NapD binder: stepwise changes to an antibody Fv

Target, chaperone NapD from Alphaproteobacteria: MSISSLVMHVRPEAIDAVTVALGEFEGVELHAVTEDSRLVVTVDQPDNRKASDTLTRLQGLSGVLNASLIYNYFEPDTDAKEEGDDSL

Starting antibody Fv, heavy chain (HC) and light chain (LC), each numbered sequentially along the chain shown: VH: EVQLQQSGPELEKPGASVKISCMASGYTFNNGDMNWVKQSNGKSLEWIGNIYIGEGITRYNQKFKDKATLTVDKSSSTAYMQLKSLTSEDSAVYYCAREDPDDRSPGAMAYWGQGTSVTVSS VL: DIVMTQSPATLSVTPGDRVSLSCRASQSILKYLHWYQQKSHESPRLLIKYNEPVGIPSRFSGSGSGSDFTLSINSVEPEDVGVYYCQNTLMIPLTFGSGTKLEIK

In silico complex, binder last:
């Protein structure tokens, strides 16, 4: 489970286009648009790999100038891969 | 009228660097993106990156991030692209291009420079 | 990277023909596509932005969304000779197709 909060700096003239594009991303929610062309966005994904892929794609939108991670909460899956006990 | 005037042809040796200029006229040079495009063999078009002029923020194609450096000088209304560590694969025509100042859409290259030929001897 | 695939590579036509140039994106780019024309020894010229003409002759039109896009010329004129490129403008890198060369028989 991975939840990230970020601020996307977007060209003012691209805010509408980026907002539309955000609607196509699973686990992505827009929470605010500021007066200085920032979008406050959360990314909620089942694992770190999907979260990383989503963050990369968001930063890659053509109207986005940059993105800053504000908060990240990560809880790894508790898949117990038993490392071999070296008691032998 | 919007015009982008690029610097002249370059002939260089492998390992050298070149700096291509793109001087803008006919509009206020203070906002929007300046894009740079490579054209190889008169056909393949590759986007190198852009610079958001008002804040100097750059975005690069990952393929070119270690090859090209984009800058602007607002006082001279000029954008620059520096190519380093030249090889024969860098031989191409390089364009600067931008959106219409009155209808700024990201990635819409409405105005193009005339192109700058770079030839790297092998 | 989003791959833009254009077909055909070359299109040989007679003046007055109606033609269609195909562009396919490797993933959805919604409506965020532009078309360019490049004549011999010239810089590319923006023709169509988001399927909307940019001060060009009315015989040119763009259509499509998602992954499949078409540039149509309803009556080709000799001056239309050149290479036509589509461009992804949703995501960086802003990738171009390999081009369709339009030529007169």
């Amino acid at each position: 489970m991975s939840i990230s909060s970020l601020v996307m700096h977007v060209r003012p003239e691209a805010i509408d286009a980026v907002t539309v594009a955000l609607g196509e991303f699973e686990g992505v929610e827009l929470h605010a648009v500021t007066e200085d062309s920032r979008l406050v966005v959360t990314v909620d994904q089942p694992d770190n790999r999907k979260a990383s892929d989503t963050l990369t794609r968001l930063q890659g939108l053509s109207g986005v100038l940059n993105a800053s991670l504000i908060y990240n909460y990560f809880e790894p899956d508790t898949d117990a891969k038993e490392e071999g006990d070296d008691s032998l | 009228e919007v015009q982008l005037q690029q610097s002249g042809p370059e002939l260089e040796k492998p390992g050298a660097s070149v700096k291509i200029s793109c001087m803008a006229s006919g509009y206020t040079f203070n906002n929007g993106d300046m894009n740079w495009v490579k054209q190889s063999n008169g056909k393949s078009l590759e986007w190198i990156g852009n610079i958001y002029i008002g804040e100097g923020i750059t975005r690069y194609n990952q393929k070119f991030k270690d090859k090209a450096t984009l800058t602007v000088d607002k006082s001279s209304s000029t954008a620059y692209m520096q190519l380093k560590s030249l090889t024969s694969e860098d031989s191409a025509v390089y364009y600067c291009a931008r959106e219409d100042p009155d209808d700024r859409s990201p990635g819409a290259m409405a105005y193009w420079g005339q192109g700058t030929s770079v030839t790297v001897s092998s | 990277d989003i791959v833009m695939t254009q077909s055909p590579a070359t299109l040989s036509v007679t003046p007055g023909d109606r033609v269609s140039l195909s562009c396919r994106a490797s993933q959805s780019i919604l409506k965020y596509l532009h078309w360019y024309q490049q004549k011999s020894h010239e810089s590319p010229r923006l023709l169509i932005k988001y399927n909307e003409p940019v001060g060009i002759p009315s015989r040119f039109s763009g259509s499509g969304s998602g992954s499949d896009f078409t540039l149509s010329i309803n009556s080709v004129e000799p001056e239309d000779v050149g290479v036509y490129y589509c461009q992804n403008t949703l995501m960086i890198p802003l990738t171009f197709g390999s081009g369709t060369k339009l030529e007169i028989k």

Nothing here is measured: the structures are modelled, and each effect on binding is judged in silico from a model's own scoring of the interface.

Step 1. The changes are HC Y52D and LC I92Q. In the starting design, HC Tyr52 (CDR-H2) packs against the target's Arg11 and Leu65. LC Ile92 (CDR-L3) lies on the target's Gly60 and pairs with it backbone to backbone. The effect of the two changes on binding is predicted to be strongly negative, so the start remains the running best. The model places neither new side chain reliably, so there are no new contacts to read. A likely reason is that both changes replace a largely nonpolar surface with a polar one.

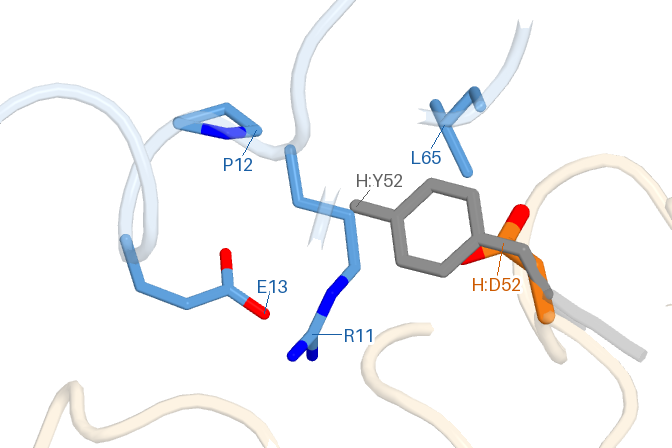
Close-up of HC Y52D with the target's Arg11, Pro12, Glu13 and Leu65; the old side chain is gray, the new one orange and the target's residues blue. Only one of the repeated predictions is pictured each time, with dashes for its possible hydrogen bonds; some don't hold up in repeat predictions, and the text doesn't count them.

Step 2. The changes are HC I57W and LC L90I. HC Ile57 (CDR-H2) packs on the target's Leu65. LC Leu90 (CDR-L3) covers the target's Leu61 and pairs through its backbone with Ser62. I57W with L90I yields a binder that, compared to the running best, is predicted to grip the target just as firmly; neither change is kept. HC Trp57 holds Leu65 and adds Asn66. LC Ile90 keeps the backbone pairing but leaves Leu61, and neighboring LC Met91 loses Arg57 and Gly60. The wider contact of the larger tryptophan may offset the light-chain losses.

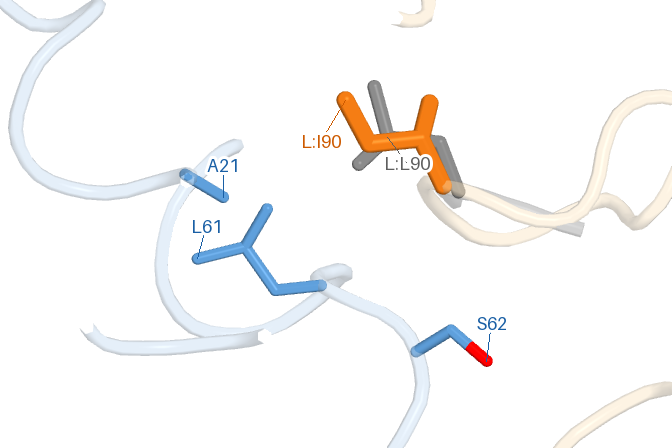
Close-up of LC L90I with the target's Ala21, Leu61 and Ser62.

Step 3. The changes are HC D33E, LC L90F and LC L94Y. HC Asp33 (CDR-H1) packs on the target's Arg11 and forms a salt bridge with it. LC Leu90 sits on Leu61, as before, while LC Leu94 (CDR-L3) only grazes Ser62. The triple variant behaves, by prediction, as an improved binder, and all three changes carry forward into a new running best. HC Glu33 keeps the salt bridge. LC Phe90 keeps its backbone pairing and reaches the target's Ala21 and Glu24 as well as Leu61, and LC Tyr94 hydrogen-bonds to Ser62. LC Met91 loses Gly60. The larger aromatic at 90 probably helps by covering more surface, but the three changes are not separated.

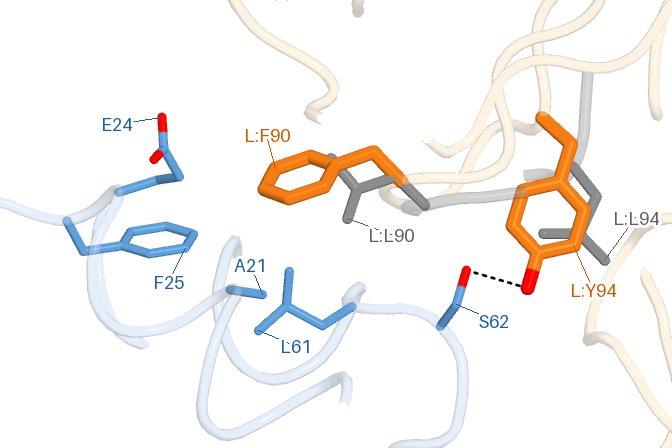
Close-up of LC L90F and L94Y with the target's Ala21, Glu24, Phe25, Leu61 and Ser62.

Step 4. The changes are HC Y52H, HC R59L and LC Y94F. In the running best, the HC Tyr52 side chain packs on the target's Arg11 and Leu65 and hydrogen-bonds to the backbone of Val64. The HC Arg59 side chain (CDR-H2) does the same to the backbones of Gly60 and Leu61, and LC Tyr94 bonds to Ser62. It is binding to the target that is assessed here, and the variant is predicted to bind far less strongly than the running best, which stays. HC His52 keeps its packing but not its hydrogen bond, HC Leu59 only skims Val64 and Leu65, and LC Phe94 merely brushes Ser62. LC Phe90 also loses Glu24. Losing hydrogen bonds at three positions together is the probable cause.

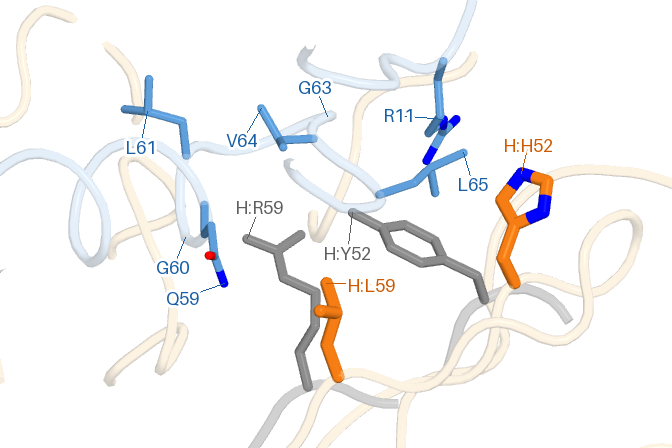
Close-up of HC Y52H and R59L with the target's Arg11, Gln59, Gly60, Leu61, Gly63, Val64 and Leu65.

Step 5. The changes are LC L30I and LC Y94R. LC Leu30 (CDR-L1) packs on the target's Glu24, and LC Tyr94 hydrogen-bonds to Ser62. The effect of the pair on binding is predicted to be negative, and the running best is unchanged. Yet LC Ile30 touches Val20, Ala21 and Glu24, and LC Arg94 keeps a hydrogen bond to Ser62. HC Tyr52 gains one to the backbone of Gly63, while HC Glu99 (CDR-H3) loses its salt bridge with Arg11. The contacts at the changed sites don't explain the result; the lost charge pairing may contribute.

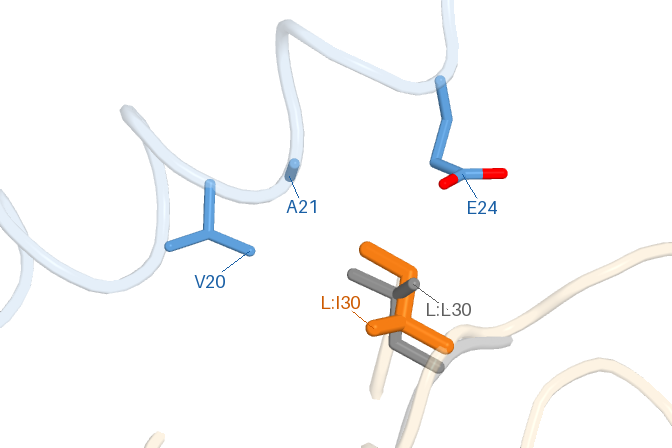
Close-up of LC L30I with the target's Val20, Ala21 and Glu24.

Step 6. The changes are HC E55N and LC F90Y. HC Glu55 (CDR-H2) packs on the target's Leu65, and LC Phe90 covers Ala21, Glu24 and Leu61. This pair yields a binder that, compared to the running best, is expected to hold the target equally firmly, so the running best stays. HC Asn55 makes only slight contact with His9 and Leu65. LC Tyr90 keeps Leu61 and the backbone pairing with Ser62 but gives up Ala21 and Glu24. Tyrosine keeps an aromatic ring at 90, which may be why the swap is tolerated.

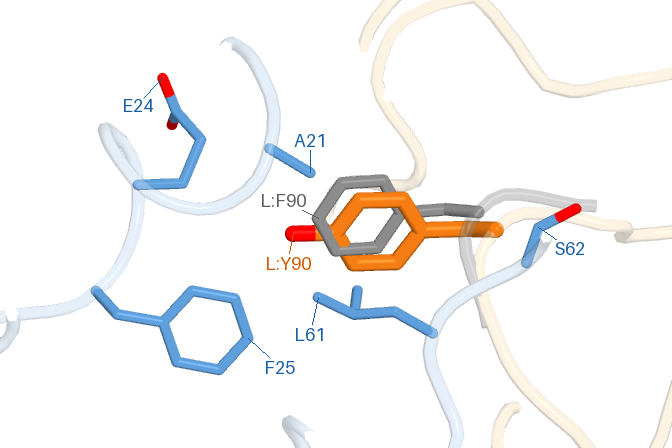
Close-up of LC F90Y with the target's Ala21, Glu24, Phe25, Leu61 and Ser62.

Step 7. The changes are HC R59Y and LC Y32M. The HC Arg59 side chain hydrogen-bonds to the backbones of the target's Gly60 and Leu61, and LC Tyr32 (CDR-L1) lightly touches Ala17. In the prediction, the variant behaves as a binder equivalent to the running best, which is retained. The HC Tyr59 side chain bonds to the backbone of Leu65 instead, and LC Met32 lightly meets Ala17 and Ser62. The backbone of HC Pro106 gains a hydrogen bond to Ser62, and LC Leu30 now packs on Ala21. Tyrosine, unlike leucine, can still hydrogen-bond from position 59, a plausible reason nothing is lost.

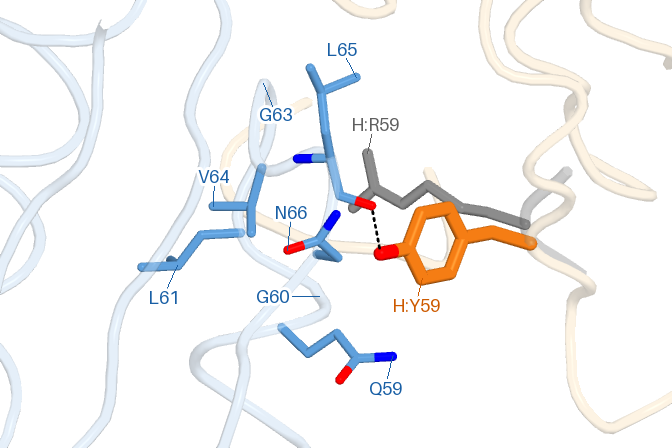
Close-up of HC R59Y with the target's Gln59, Gly60, Leu61, Gly63, Val64, Leu65 and Asn66.

Step 8. The changes are HC G56E and LC Y32F. HC Gly56 (CDR-H2) has no lasting contact with the target, and LC Tyr32 lightly touches Ala17. Binding is again what is assessed, and the variant is predicted to bind as strongly as the running best; neither change is carried forward. HC Glu56 finds no stable partner either. LC Phe32 packs on Ala17 and Ala21, and HC Tyr52 gains packing on Gly63 and a hydrogen bond to its backbone. Phenylalanine keeps the ring that faces the nonpolar alanines, which may be why it is accepted.

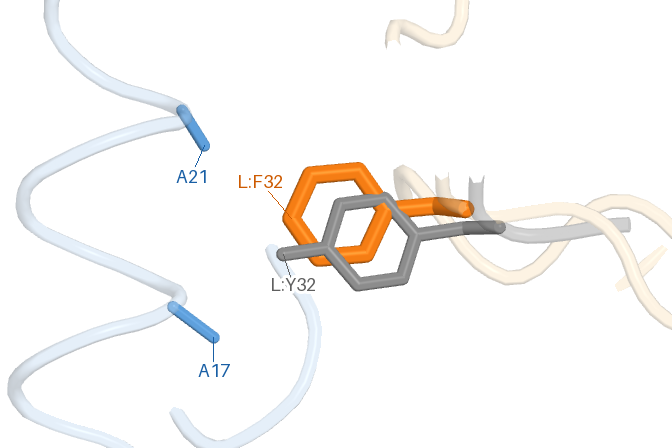
Close-up of LC Y32F with the target's Ala17 and Ala21.

Step 9. The changes are HC I57V and HC G107F. HC Ile57 packs on the target's Leu65, and HC Gly107 (CDR-H3) has no steady contact. The effect of the two on binding is predicted to be positive, and both carry forward into a new running best. HC Val57 holds Leu65, while HC Phe107 packs on Ala14, Ser62 and Gly63. The backbone of LC Phe90 adds a hydrogen bond to Ser62. The likely reason is the new aromatic surface at 107, where glycine offered none, though I57V came with it.

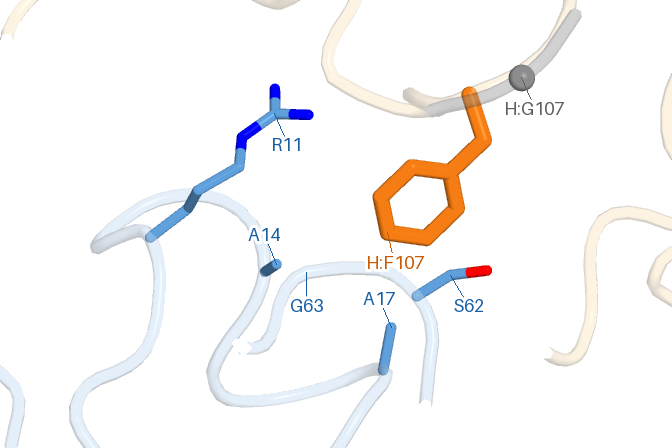
Close-up of HC G107F with the target's Arg11, Ala14, Ala17, Ser62 and Gly63.

Step 10. The changes are HC F107Q and LC Y94W. HC Phe107 packs on the target's Ala14, Ser62 and Gly63; LC Tyr94 packs on Ser62 and hydrogen-bonds to it. Together they yield a binder that, compared to the running best, is predicted to grip the target far less firmly, and the running best stands. HC Gln107 makes only faint contact with Arg11, Ser62 and Gly63, and LC Trp94 packs on Ser62 without the hydrogen bond. HC Val57 also comes away from Leu65. Polar glutamine is probably a poor substitute for an aromatic ring here, though Y94W may share the blame.

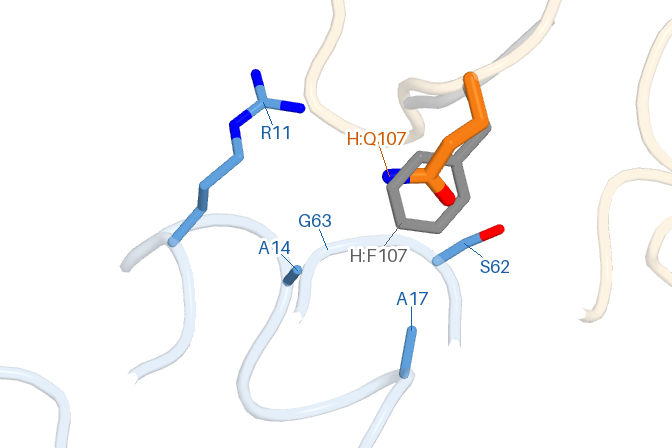
Close-up of HC F107Q with the target's Arg11, Ala14, Ala17, Ser62 and Gly63.

Step 11. The changes are HC E99Y, HC F107N and LC F90N. HC Glu99 forms a salt bridge with the target's Arg11, though it also lies near the like-charged Glu13. HC Phe107 packs on Ala14, Ser62 and Gly63, and LC Phe90 on Ala21, Glu24 and Leu61. The variant behaves, in the model, as a severely compromised binder, and the running best is kept. None of the three new residues is placed with confidence. One charge partner for Arg11 and two aromatic rings vanish together, which probably matters, but the shares can't be divided.

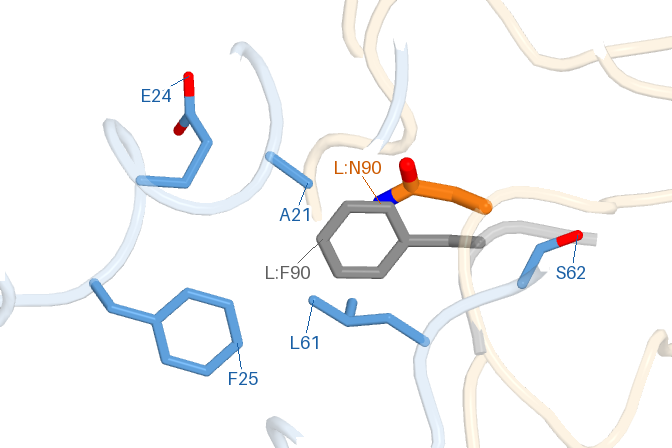
Close-up of LC F90N with the target's Ala21, Glu24, Phe25, Leu61 and Ser62.

Step 12. The changes are HC E33F and LC F90L. HC Glu33 packs on the target's Arg11 and forms a salt bridge with it; LC Phe90 covers Ala21, Glu24 and Leu61. Assessed for binding, the variant is predicted to bind far less strongly than the running best, which remains. Neither new side chain has a dependable position. Phenylalanine has no charge to offer Arg11, a likely part of the loss, with F90L possibly adding to it.

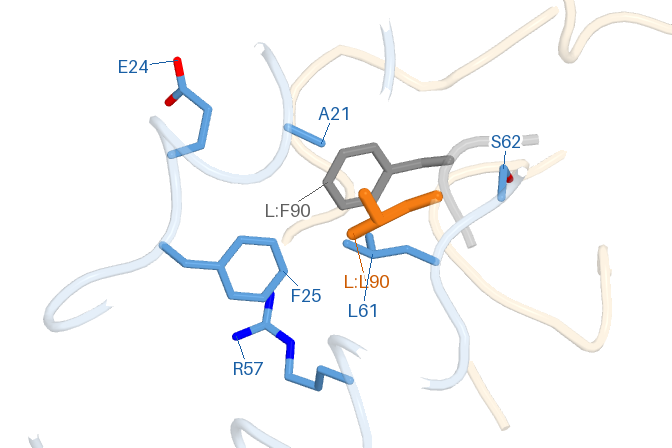
Close-up of LC F90L with the target's Ala21, Glu24, Phe25, Arg57, Leu61 and Ser62.

Step 13. The changes are LC F90L and LC M91Y. LC Phe90 has the contacts just described, and LC Met91 (CDR-L3) packs on the target's Leu61. The effect of this pair on binding is predicted to be negative, so the running best is unchanged. LC Leu90 keeps Leu61 and its backbone bonds to Ser62 but drops Ala21 and Glu24. LC Tyr91 spreads over Phe25, Arg57, Gly60 and Leu61. The smaller leucine may cost more than the tyrosine brings.

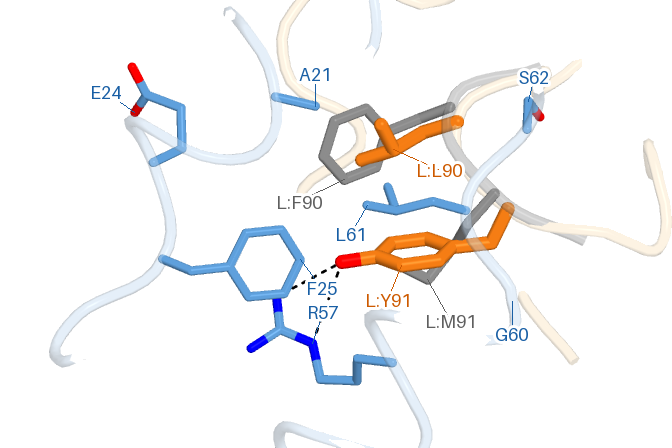
Close-up of LC F90L and M91Y with the target's Ala21, Glu24, Phe25, Arg57, Gly60, Leu61 and Ser62.

Step 14. The changes are HC F29S and LC Y32F. HC Phe29 (CDR-H1) has no steady contact with the target. LC Tyr32 packs on Ala17, and its side chain hydrogen-bonds to that residue's backbone. The pair yields a binder that, compared to the running best, is predicted to grip the target more firmly, and both changes carry forward into a new running best. HC Ser29 touches nothing lasting, and LC Phe32 keeps the packing without the hydrogen bond. Nearby, HC Phe107 adds Ala17, LC Ser28 hydrogen-bonds to Glu24, and LC Leu30 adds Val20. The changed residues' own contacts don't explain the gain; these neighboring ones may.

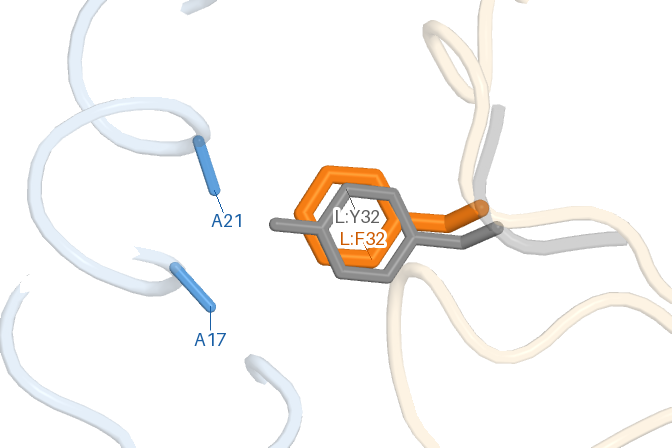
Close-up of LC Y32F with the target's Ala17 and Ala21.

Step 15. The changes are HC Y52F and HC F107V. HC Tyr52 packs on the target's Arg11 and Leu65 and hydrogen-bonds to Glu13; HC Phe107 packs on Ala14, Ala17, Ser62 and Gly63. The variant behaves, by prediction, as a compromised binder, and the running best holds. HC Phe52 keeps its packing but loses the hydrogen bond, and HC Val107 barely reaches Ser62. HC Val57 also leaves Leu65. Valine is probably too small to replace the ring at 107, with the lost hydroxyl at 52 a possible second cause.

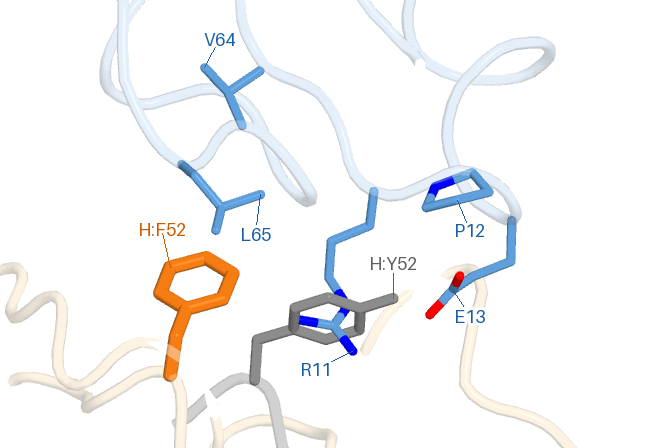
Close-up of HC Y52F with the target's Arg11, Pro12, Glu13, Val64 and Leu65.

The overall best is the step 14 design, predicted to bind far better than the start. It carries HC F29S, D33E, I57V and G107F, and LC Y32F, L90F and L94Y: VH: EVQLQQSGPELEKPGASVKISCMASGYTSNNGEMNWVKQSNGKSLEWIGNIYIGEGVTRYNQKFKDKATLTVDKSSSTAYMQLKSLTSEDSAVYYCAREDPDDRSPFAMAYWGQGTSVTVSS VL: DIVMTQSPATLSVTPGDRVSLSCRASQSILKFLHWYQQKSHESPRLLIKYNEPVGIPSRFSGSGSGSDFTLSINSVEPEDVGVYYCQNTFMIPYTFGSGTKLEIK

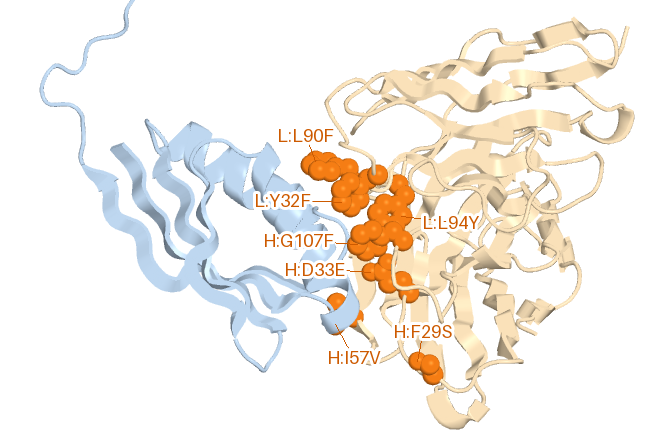
The whole final complex, target pale blue and binder pale orange, with the side chains that differ from the start as orange spheres.

What this target wants from a binder, as far as the predictions go, is a mix of aromatic surface, negative charge and a few well-kept hydrogen bonds. They favor phenylalanine at HC 107, against Ala14, Ala17, Ser62 and Gly63; glutamine, asparagine and valine there all appear in weaker variants. They favor an aromatic at LC 90, over Ala21, Glu24 and Leu61: tyrosine is tolerated, while leucine and asparagine accompany losses. Arg11 calls for acids at HC 33 and 99, and variants that put an aromatic at either do much worse. HC 52 is best left as tyrosine, since aspartate, histidine and phenylalanine all sit in weaker variants. HC 59 should be able to hydrogen-bond, as arginine and tyrosine do and leucine can't. Tyrosine suits LC 94 beside Ser62, and LC Ile92 is best kept on Gly60. HC 57 accepts isoleucine, valine or tryptophan against Leu65, and LC 32 accepts tyrosine, phenylalanine or methionine near Ala17. What to avoid is polar or undersized replacements at the aromatic positions and loss of the acids facing Arg11. Most of these changes were tried in combination, so the weight of any single position remains uncertain.